Editing a minibinder against a phosphopantetheine-binding protein

A serine of the kind that carries the phosphopantetheine arm in carrier proteins marks the binding site on this target, a phosphopantetheine-binding protein from Actinomycetes. Around it lie methionines, phenylalanines and several acidic side chains. The binder is a helical miniprotein of 80 residues. The structures, and the effects of each edit inferred from them, are computed rather than measured.

Target sequence: MDDAVLEKVIRRHLKNLPEDQELAPEASLKELGLDSMKAVELLFDLEDELGIALPDNAMTRETFATPASLKQVLLDAAAVS

Starting binder: SLTPRRQRELRELEARVAPIVYERFRGRFEASGASPEEIARRLGALAALVIGETFDDPRLAEVLDSPALQERFLRELPNL

Here is the predicted structure of the unmutated complex.
Amino acid sequence: MDDAVLEKVIRRHLKNLPEDQELAPEASLKELGLDSMKAVELLFDLEDELGIALPDNAMTRETFATPASLKQVLLDAAAVS
Amino acid sequence: SLTPRRQRELRELEARVAPIVYERFRGRFEASGASPEEIARRLGALAALVIGETFDDPRLAEVLDSPALQERFLRELPNL
Repeated sequence: MDDAVLEKVIRRHLKNLPEDQELAPEASLKELGLDSMKAVELLFDLEDELGIALPDNAMTRETFATPASLKQVLLDAAAVS
Repeated sequence: SLTPRRQRELRELEARVAPIVYERFRGRFEASGASPEEIARRLGALAALVIGETFDDPRLAEVLDSPALQERFLRELPNL
């Protein structure tokens, strides 16, 4: 899984992160502007661009809390397939 | 930690949220090739995600006990 692609897709759905600011792995995505319907959009875009299907039990608030938590769930989903 | 009554109210709220999510992302669901049963399971999970992302745990308990707050949430959800 390409970390640069993951970060690019995540940034697309954030509204409170300046382009010249680093997206820290433990940053709160909610504080950076990821909200309810944007989380669903982010999920669909990740599946499209990474070719990974998230299982239903991974569609949780904890999954979308930070870039690190989202990355770990995506890695786990890719390993199962 | 939800009581059985609040679990029932959460399921009812999820059932009201699911069609809103489906309508906004209809093209993606229809292009997926998933069966109606698979779509329904995914919509349930996505409705729960939408509710959880909108409410912190203490605020969710208040919404579950308040039909007026639920209606306000449902009215505003398409614009989030």

Each candidate is made from the best design so far, called the reference, and compared with it. Edits always refer to the binder, and the starting binder is the first reference.

Suppose F25Y is introduced. What happens to predicted binding? The binder's Phe25, in helix 1, rests against the target's Val40, Glu41 and Phe44.

Result: It is predicted to improve, and F25Y enters the reference. Tyr25 keeps the same partners. Elsewhere, the binder's Arg28 trades a salt bridge to the target's Asp45 for one to Glu47, and its Arg42 gains bonds to the target's Asp56 and Leu54 backbone, while some other contacts drop away. The added hydroxyl may suit this partly polar spot, but its own contacts do not explain the gain.

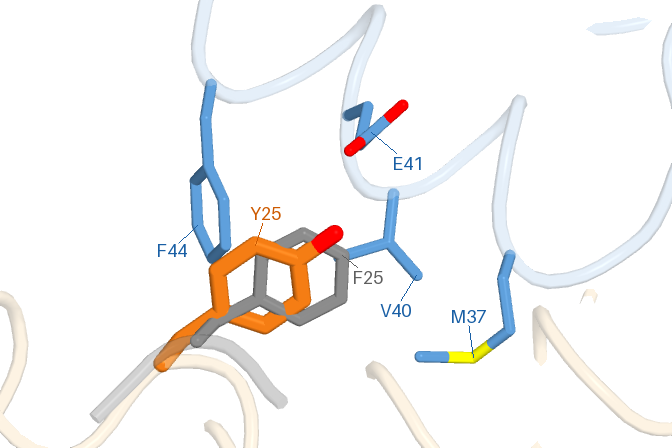
F25Y beside the target's Met37, Val40, Glu41 and Phe44, with the old side chain gray, the new one orange and target residues blue. In every panel, a dashed line is a polar contact in that particular model; a bond that most other predictions lack is treated as absent in the text.

Which direction does modelled binding move with L80M? Leu80, the binder's terminal residue, lies against the target's Met37.

Result: Sharply downward, by prediction, so Leu80 stays. Met80 finds no stable partner, and the binder's Val21 also loses Met37. A branched leucine may hold this hydrophobic cluster together better than a flexible methionine.

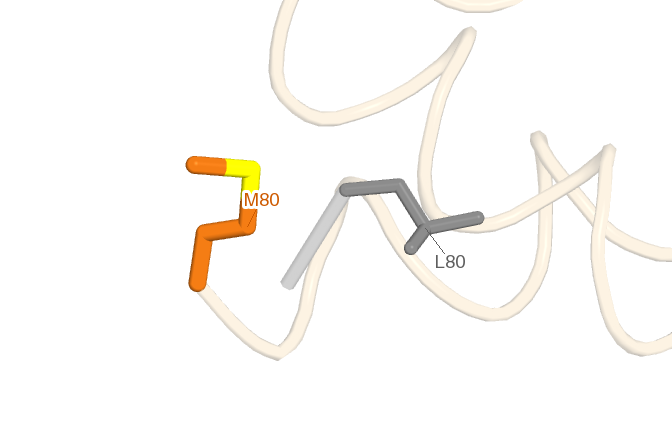
L80M, with the old binder laid onto the new pose and no target residue near enough to draw.

Is Y25F+L46Q expected to make the binder stick better? Its Tyr25 touches the target's Val40, Glu41 and Phe44, and its Leu46, in helix 2, touches Val40, Phe44 and Met59.

Result: No, predicted binding is far worse, and neither edit is kept. No reliable bound arrangement emerges. Phe25 was compatible with docking in the starting binder, which casts suspicion on the polar Gln46, though this pair cannot settle the matter.

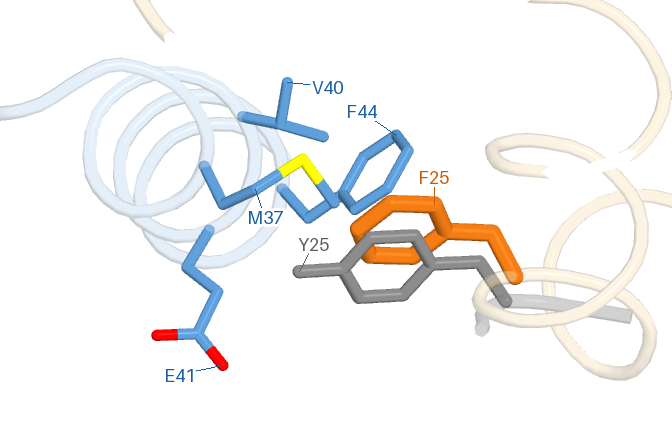
Y25F laid onto the earlier pose, near the target's Met37, Val40, Glu41 and Phe44.

Compared with the reference, is R42N+L77H predicted to bind better? The binder's Arg42, in helix 2, forms salt bridges with the target's Glu47 and Asp56, hydrogen-bonds to the Leu54 backbone and leans on Met59. Its Leu77, in helix 4, touches the target's Met37.

Result: No, predicted binding declines, and the pair is dropped. Asn42 retains only a hydrogen bond to the target's Asp56, and His77 leaves Met37. Either the lost charge or the lost hydrophobic cover could be responsible.

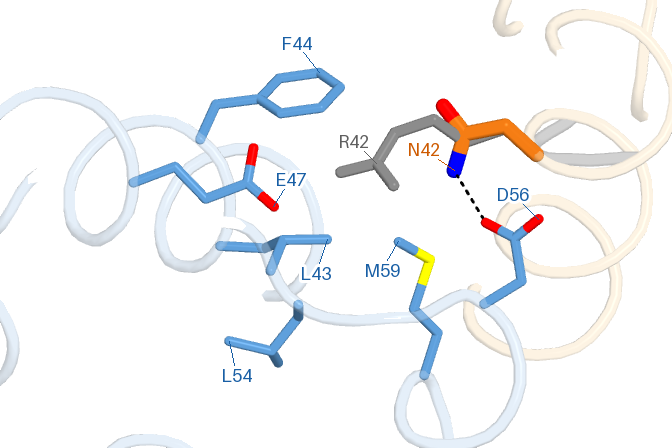
R42N among the target's Phe44, Glu47, Leu54, Asp56 and Met59.

Does L46Q alone gain or lose computed affinity? The binder's Leu46 sits among the target's Val40, Phe44 and Met59.

Result: It loses a great deal of predicted affinity and is discarded. Again the binder has no dependable placement, so this edit is enough to account for the loss with Y25F+L46Q. An amide probably fares poorly among nonpolar neighbours that cannot satisfy its hydrogen bonds.

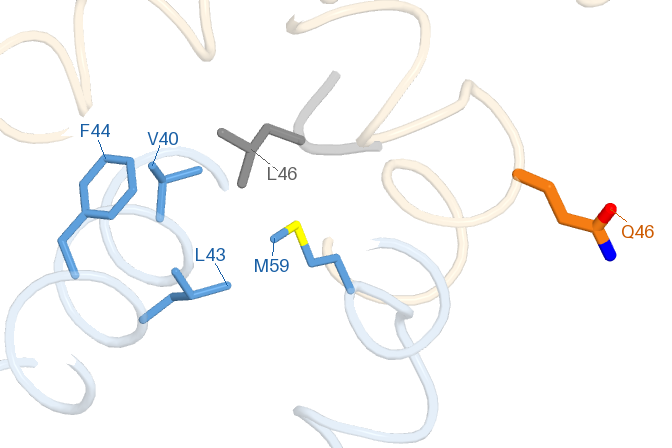
L46Q laid onto the earlier pose, near the target's Val40, Leu43, Phe44 and Met59.

What happens if R41Q+D56T is introduced? The binder's Arg41, in helix 2, grazes the target's Asp56. The binder's own Asp56, in a loop, grazes the target's Lys30 and Arg61.

Result: Little change is predicted, and the reference stands. Gln41 still brushes the target's Asp56, and Thr56 brushes only Arg61. Both positions seem too peripheral for their charges to matter much.

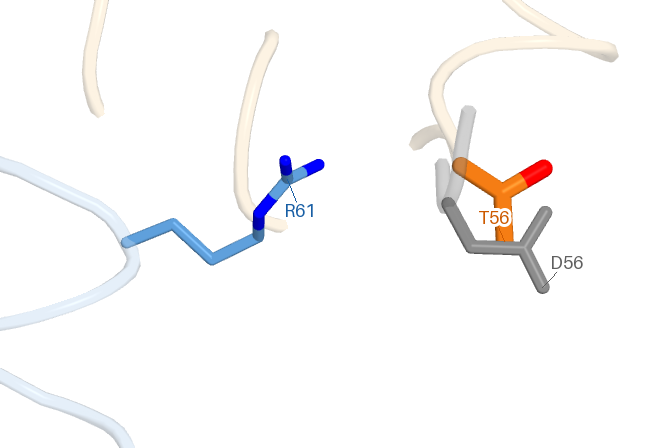
D56T near the target's Arg61.

Which way is binding expected to go with R42M+L49F? The binder's Arg42 engages the target's Glu47, Leu54, Asp56 and Met59. Its Leu49, also in helix 2, nestles among the target's Ala39, Met59, Thr60 and Phe64.

Result: Steeply downward in the prediction, so both edits are set aside. Met42 makes no lasting contact. Phe49 keeps leucine's partners and adds the target's Val40, while the binder's Ala45 comes off Met59. Lost salt bridges, crowding by the ring, or both may be at work.

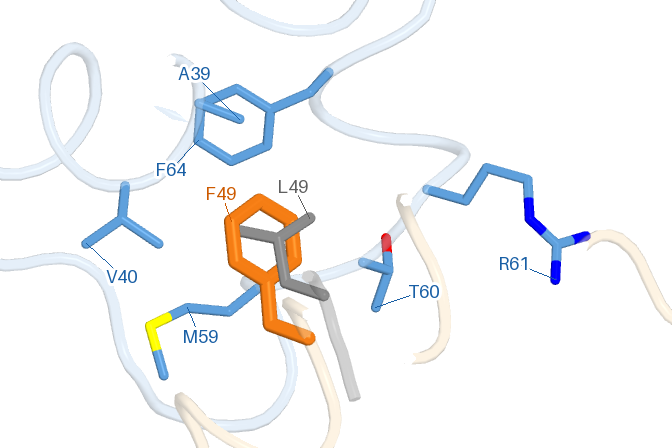
L49F among the target's Ala39, Val40, Met59, Thr60, Arg61 and Phe64.

Is R28K predicted to help the binder hold on? Its Arg28, in helix 1, lies on the target's Phe44 and forms salt bridges with Glu47 and Asp48.

Result: No, predicted binding stays roughly where it was, and Arg28 remains. Lys28 keeps Phe44 and Asp48 but misses Glu47, so that salt bridge appears dispensable.

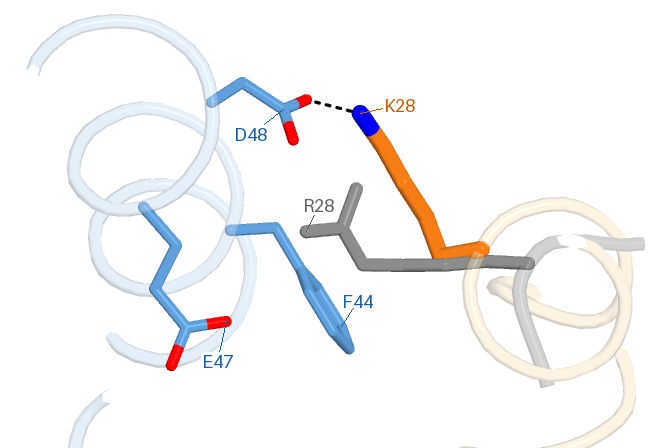
R28K beside the target's Phe44, Glu47 and Asp48.

Is R28F an improvement on the reference? It replaces the same binder arginine, which contacts the target's Phe44, Glu47 and Asp48, with an uncharged ring.

Result: No, modelled binding is on a par, and the edit is not adopted. Phe28 gives up both salt bridges but still meets Phe44, which the binder's Phe29 now reaches too. Covering that target ring may matter more than charge here, or the new packing may offset the lost bridges.

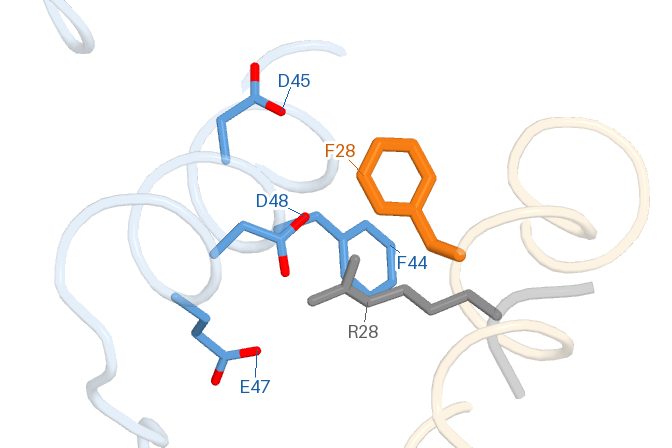
R28F beside the target's Phe44, Asp45, Glu47 and Asp48.

Does the V21K variant gain or lose modelled affinity? The binder's Val21, in helix 1, presses against the target's Met37.

Result: It loses heavily in predicted affinity, so Val21 stays. The complex takes no trustworthy shape. A long, charged lysine probably cannot be accommodated in the nonpolar cluster around Met37.

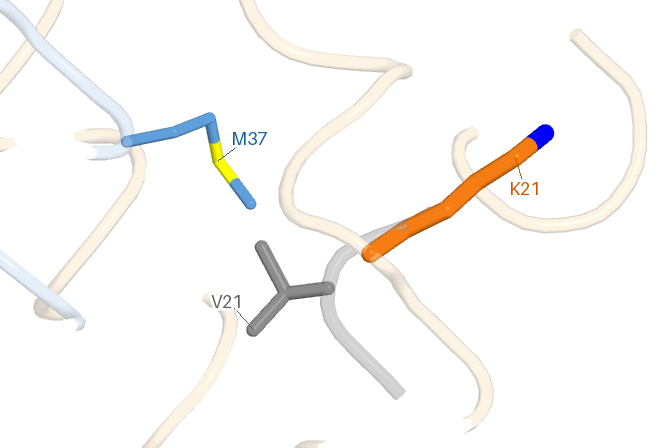
V21K laid onto the earlier pose, near the target's Met37.

Suppose G44A+E53I is introduced into helix 2. What follows? The binder's Gly44 has no regular target partner. Its Glu53 touches the target's Ser36 and Ala39 and makes a backbone hydrogen bond to Lys30.

Result: Binding is predicted to improve, and both edits join F25Y in the reference. Ala44 remains clear of the target. Ile53 keeps Ser36 and the Lys30 bond, and exchanges Ala39 for Phe64. Isoleucine may suit that aromatic neighbour, and alanine may stiffen the helix, but their shares cannot be separated.

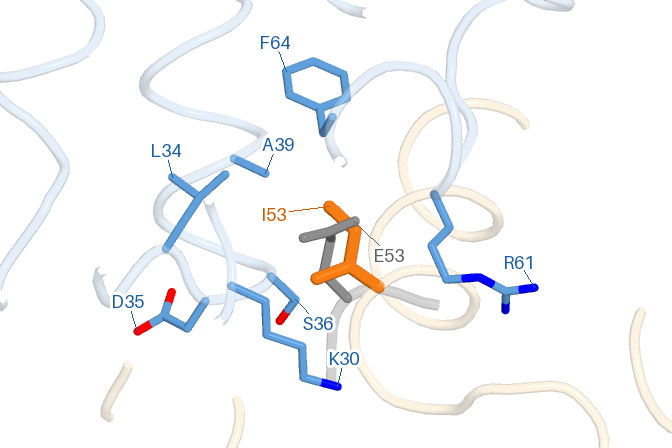
E53I among the target's Lys30, Ser36, Ala39, Arg61 and Phe64.

Which direction does computed binding move with Y25S? The binder's Tyr25 spans the target's Val40, Glu41 and Phe44.

Result: Predicted binding stays about flat, and Tyr25 is retained. Ser25 touches only Phe44, while the binder's Arg24 gains a salt bridge to the target's Glu41, perhaps compensating. A ring is apparently not essential here. Serine and tyrosine share a hydroxyl, but the contacts do not show that it is the cause.

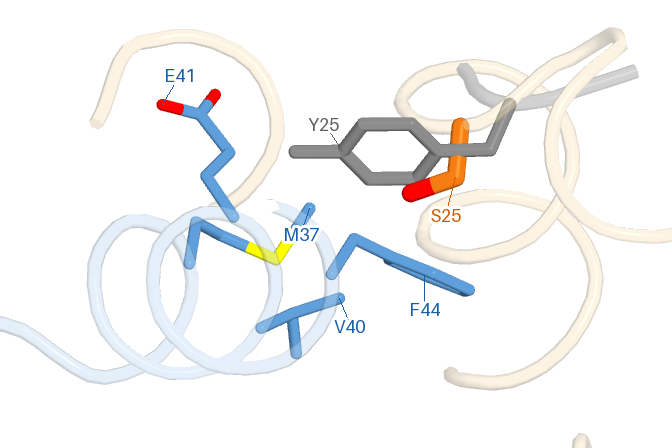
Y25S near the target's Met37, Val40, Glu41 and Phe44.

Is I53A+F55L predicted to make the binder stick better? Its Ile53 contacts the target's Ser36 and Phe64, with a backbone bond to Lys30. Its Phe55, in the following loop, just reaches the target's Arg61.

Result: No, binding is predicted to be much worse, and the reference holds. Ala53 only skims the surface around Ser36, while Leu55 gains a backbone hydrogen bond to Arg61. The binder's Leu77 and Leu80 both leave the target's Met37. Lost bulk at position 53 may let the binder shift, though F55L could contribute.

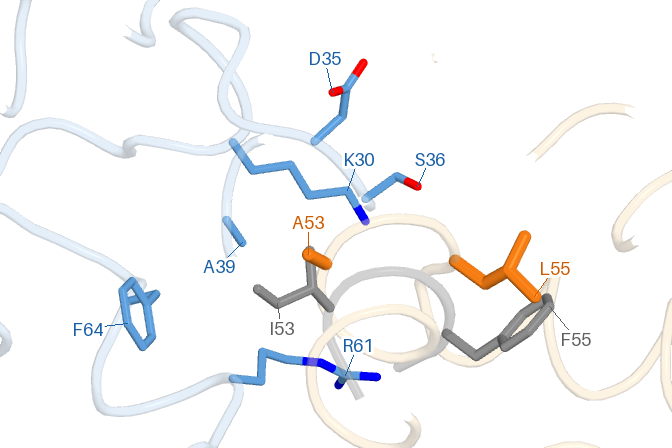
I53A+F55L near the target's Lys30, Asp35, Ser36, Ala39, Arg61 and Phe64.

Next to the reference, is R24L+R28Y expected to bind better? The binder's Arg24, in helix 1, lies along the target's Met37, and its Arg28 meets Phe44, Glu47 and Asp48.

Result: No, computed binding declines, and neither edit is kept. Tyr28 stays on Phe44 and hydrogen-bonds to Glu47. Leu24 hardly reaches Met37, which the binder's Val21 and Leu80 also lose. Since position 28 tolerated a ring earlier, R24L is the likelier cause, though it is not tested alone.

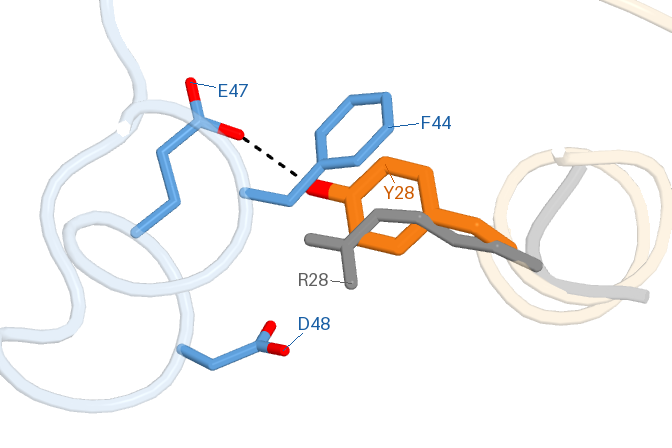
R28Y beside the target's Phe44, Glu47 and Asp48.

Does L77V gain or lose computed affinity? The binder's Leu77 reaches from helix 4 to the target's Met37.

Result: It loses much of its predicted affinity, so Leu77 stays. Val77 has no settled target contact, and the binder's Val21 slips off Met37 as well. Valine is hydrophobic but probably too short, and it is less favorable in a helix.

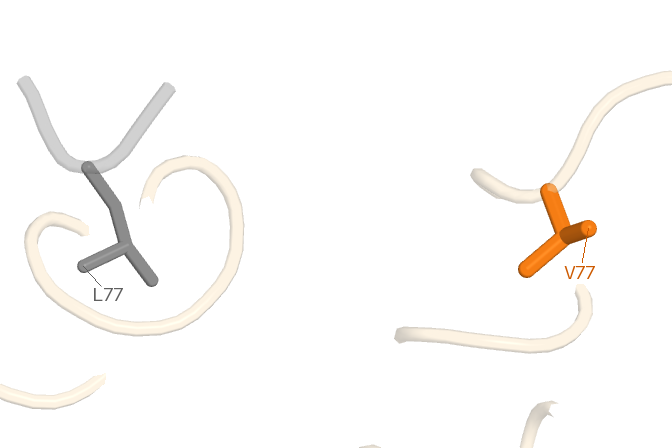
L77V, with the old binder laid onto the new pose and no target residue near enough to draw.

What happens to modelled binding if L49Y is introduced? The binder's Leu49 fits against the target's Met59, Thr60 and Phe64.

Result: It is expected to weaken greatly, and the edit is dropped. Tyr49 adds the target's Ala39 and Val40 to those partners, but the binder's Ile53 loses Phe64. As with Phe49, more contacts accompany a poorer prediction, suggesting a pocket too tight for a ring.

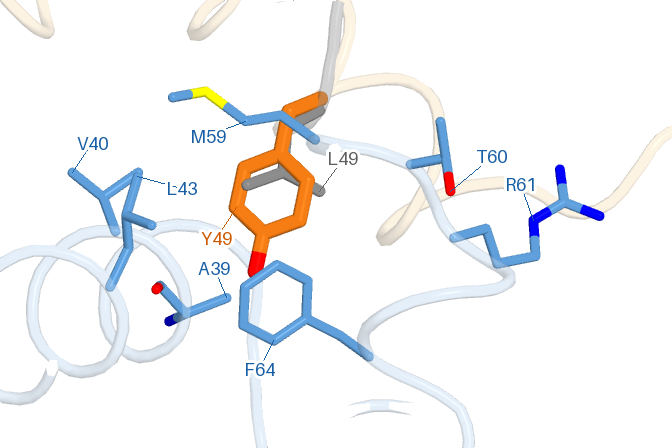
L49Y among the target's Ala39, Val40, Leu43, Met59, Thr60 and Phe64.

Which way does R24D move predicted binding? The binder's Arg24 rests on the target's Met37.

Result: Downward, by prediction, so Arg24 stays. Asp24 still touches Met37, but the binder's Tyr25 loses the target's Glu41. Aspartate may be repelled by that acid. Like leucine, it also lacks arginine's length and positive charge.

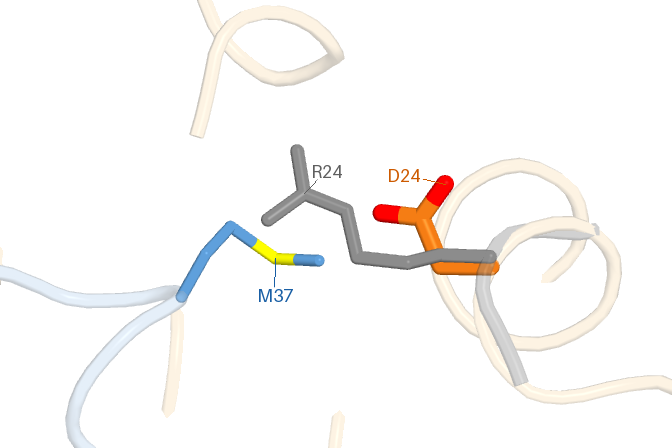
R24D beside the target's Met37.

Is L46H expected to make the binder stick better? Its Leu46 contacts the target's Val40, Phe44 and Met59.

Result: No, predicted binding is far worse, and Leu46 stays. His46 keeps Phe44 and Met59 but loses Val40, and the binder's Ile53 lets go of the target's Lys30 and Phe64. As with glutamine, a polar side chain seems ill suited to this hydrophobic patch.

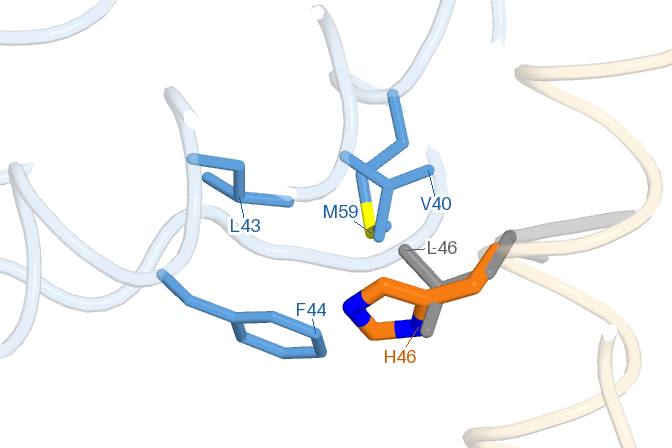
L46H among the target's Val40, Leu43, Phe44 and Met59.

The best design overall carries F25Y+G44A+E53I. It is predicted to bind far better than the starting binder, and its interface is modelled with confidence.

Final binder: SLTPRRQRELRELEARVAPIVYERYRGRFEASGASPEEIARRLAALAALVIGITFDDPRLAEVLDSPALQERFLRELPNL

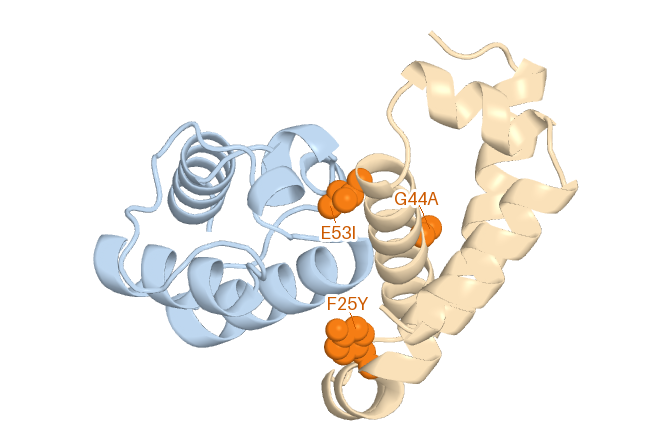
The whole final complex, with the target pale blue, the binder pale orange and the side chains that differ from the start as orange spheres.

The predictions favor a binder that covers two hydrophobic areas of this target. One is Met37, surrounded by the binder's Val21, Leu77, Leu80 and the long side chain of Arg24. The other runs across the target's Val40, Phe44, Met59 and Phe64, where leucines are preferred at binder positions 46 and 49. Isoleucine at 53 extends that cover, although its support comes only from paired edits.

Around this core, the predictions favor tyrosine over phenylalanine at binder position 25, with serine about as good as tyrosine. They lean toward keeping Arg42 opposite the target's Glu47, again on paired evidence. Position 28 accepts arginine, lysine or phenylalanine against the target's Phe44, and binder positions 41 and 56 appear forgiving.

The changes to avoid, by these predictions, are a charge at binder position 21, an acid at 24, a polar side chain at 46 and an aromatic ring at 49. Even mild substitutions near the target's Met37, such as valine at 77 or methionine at 80, carry a large predicted cost.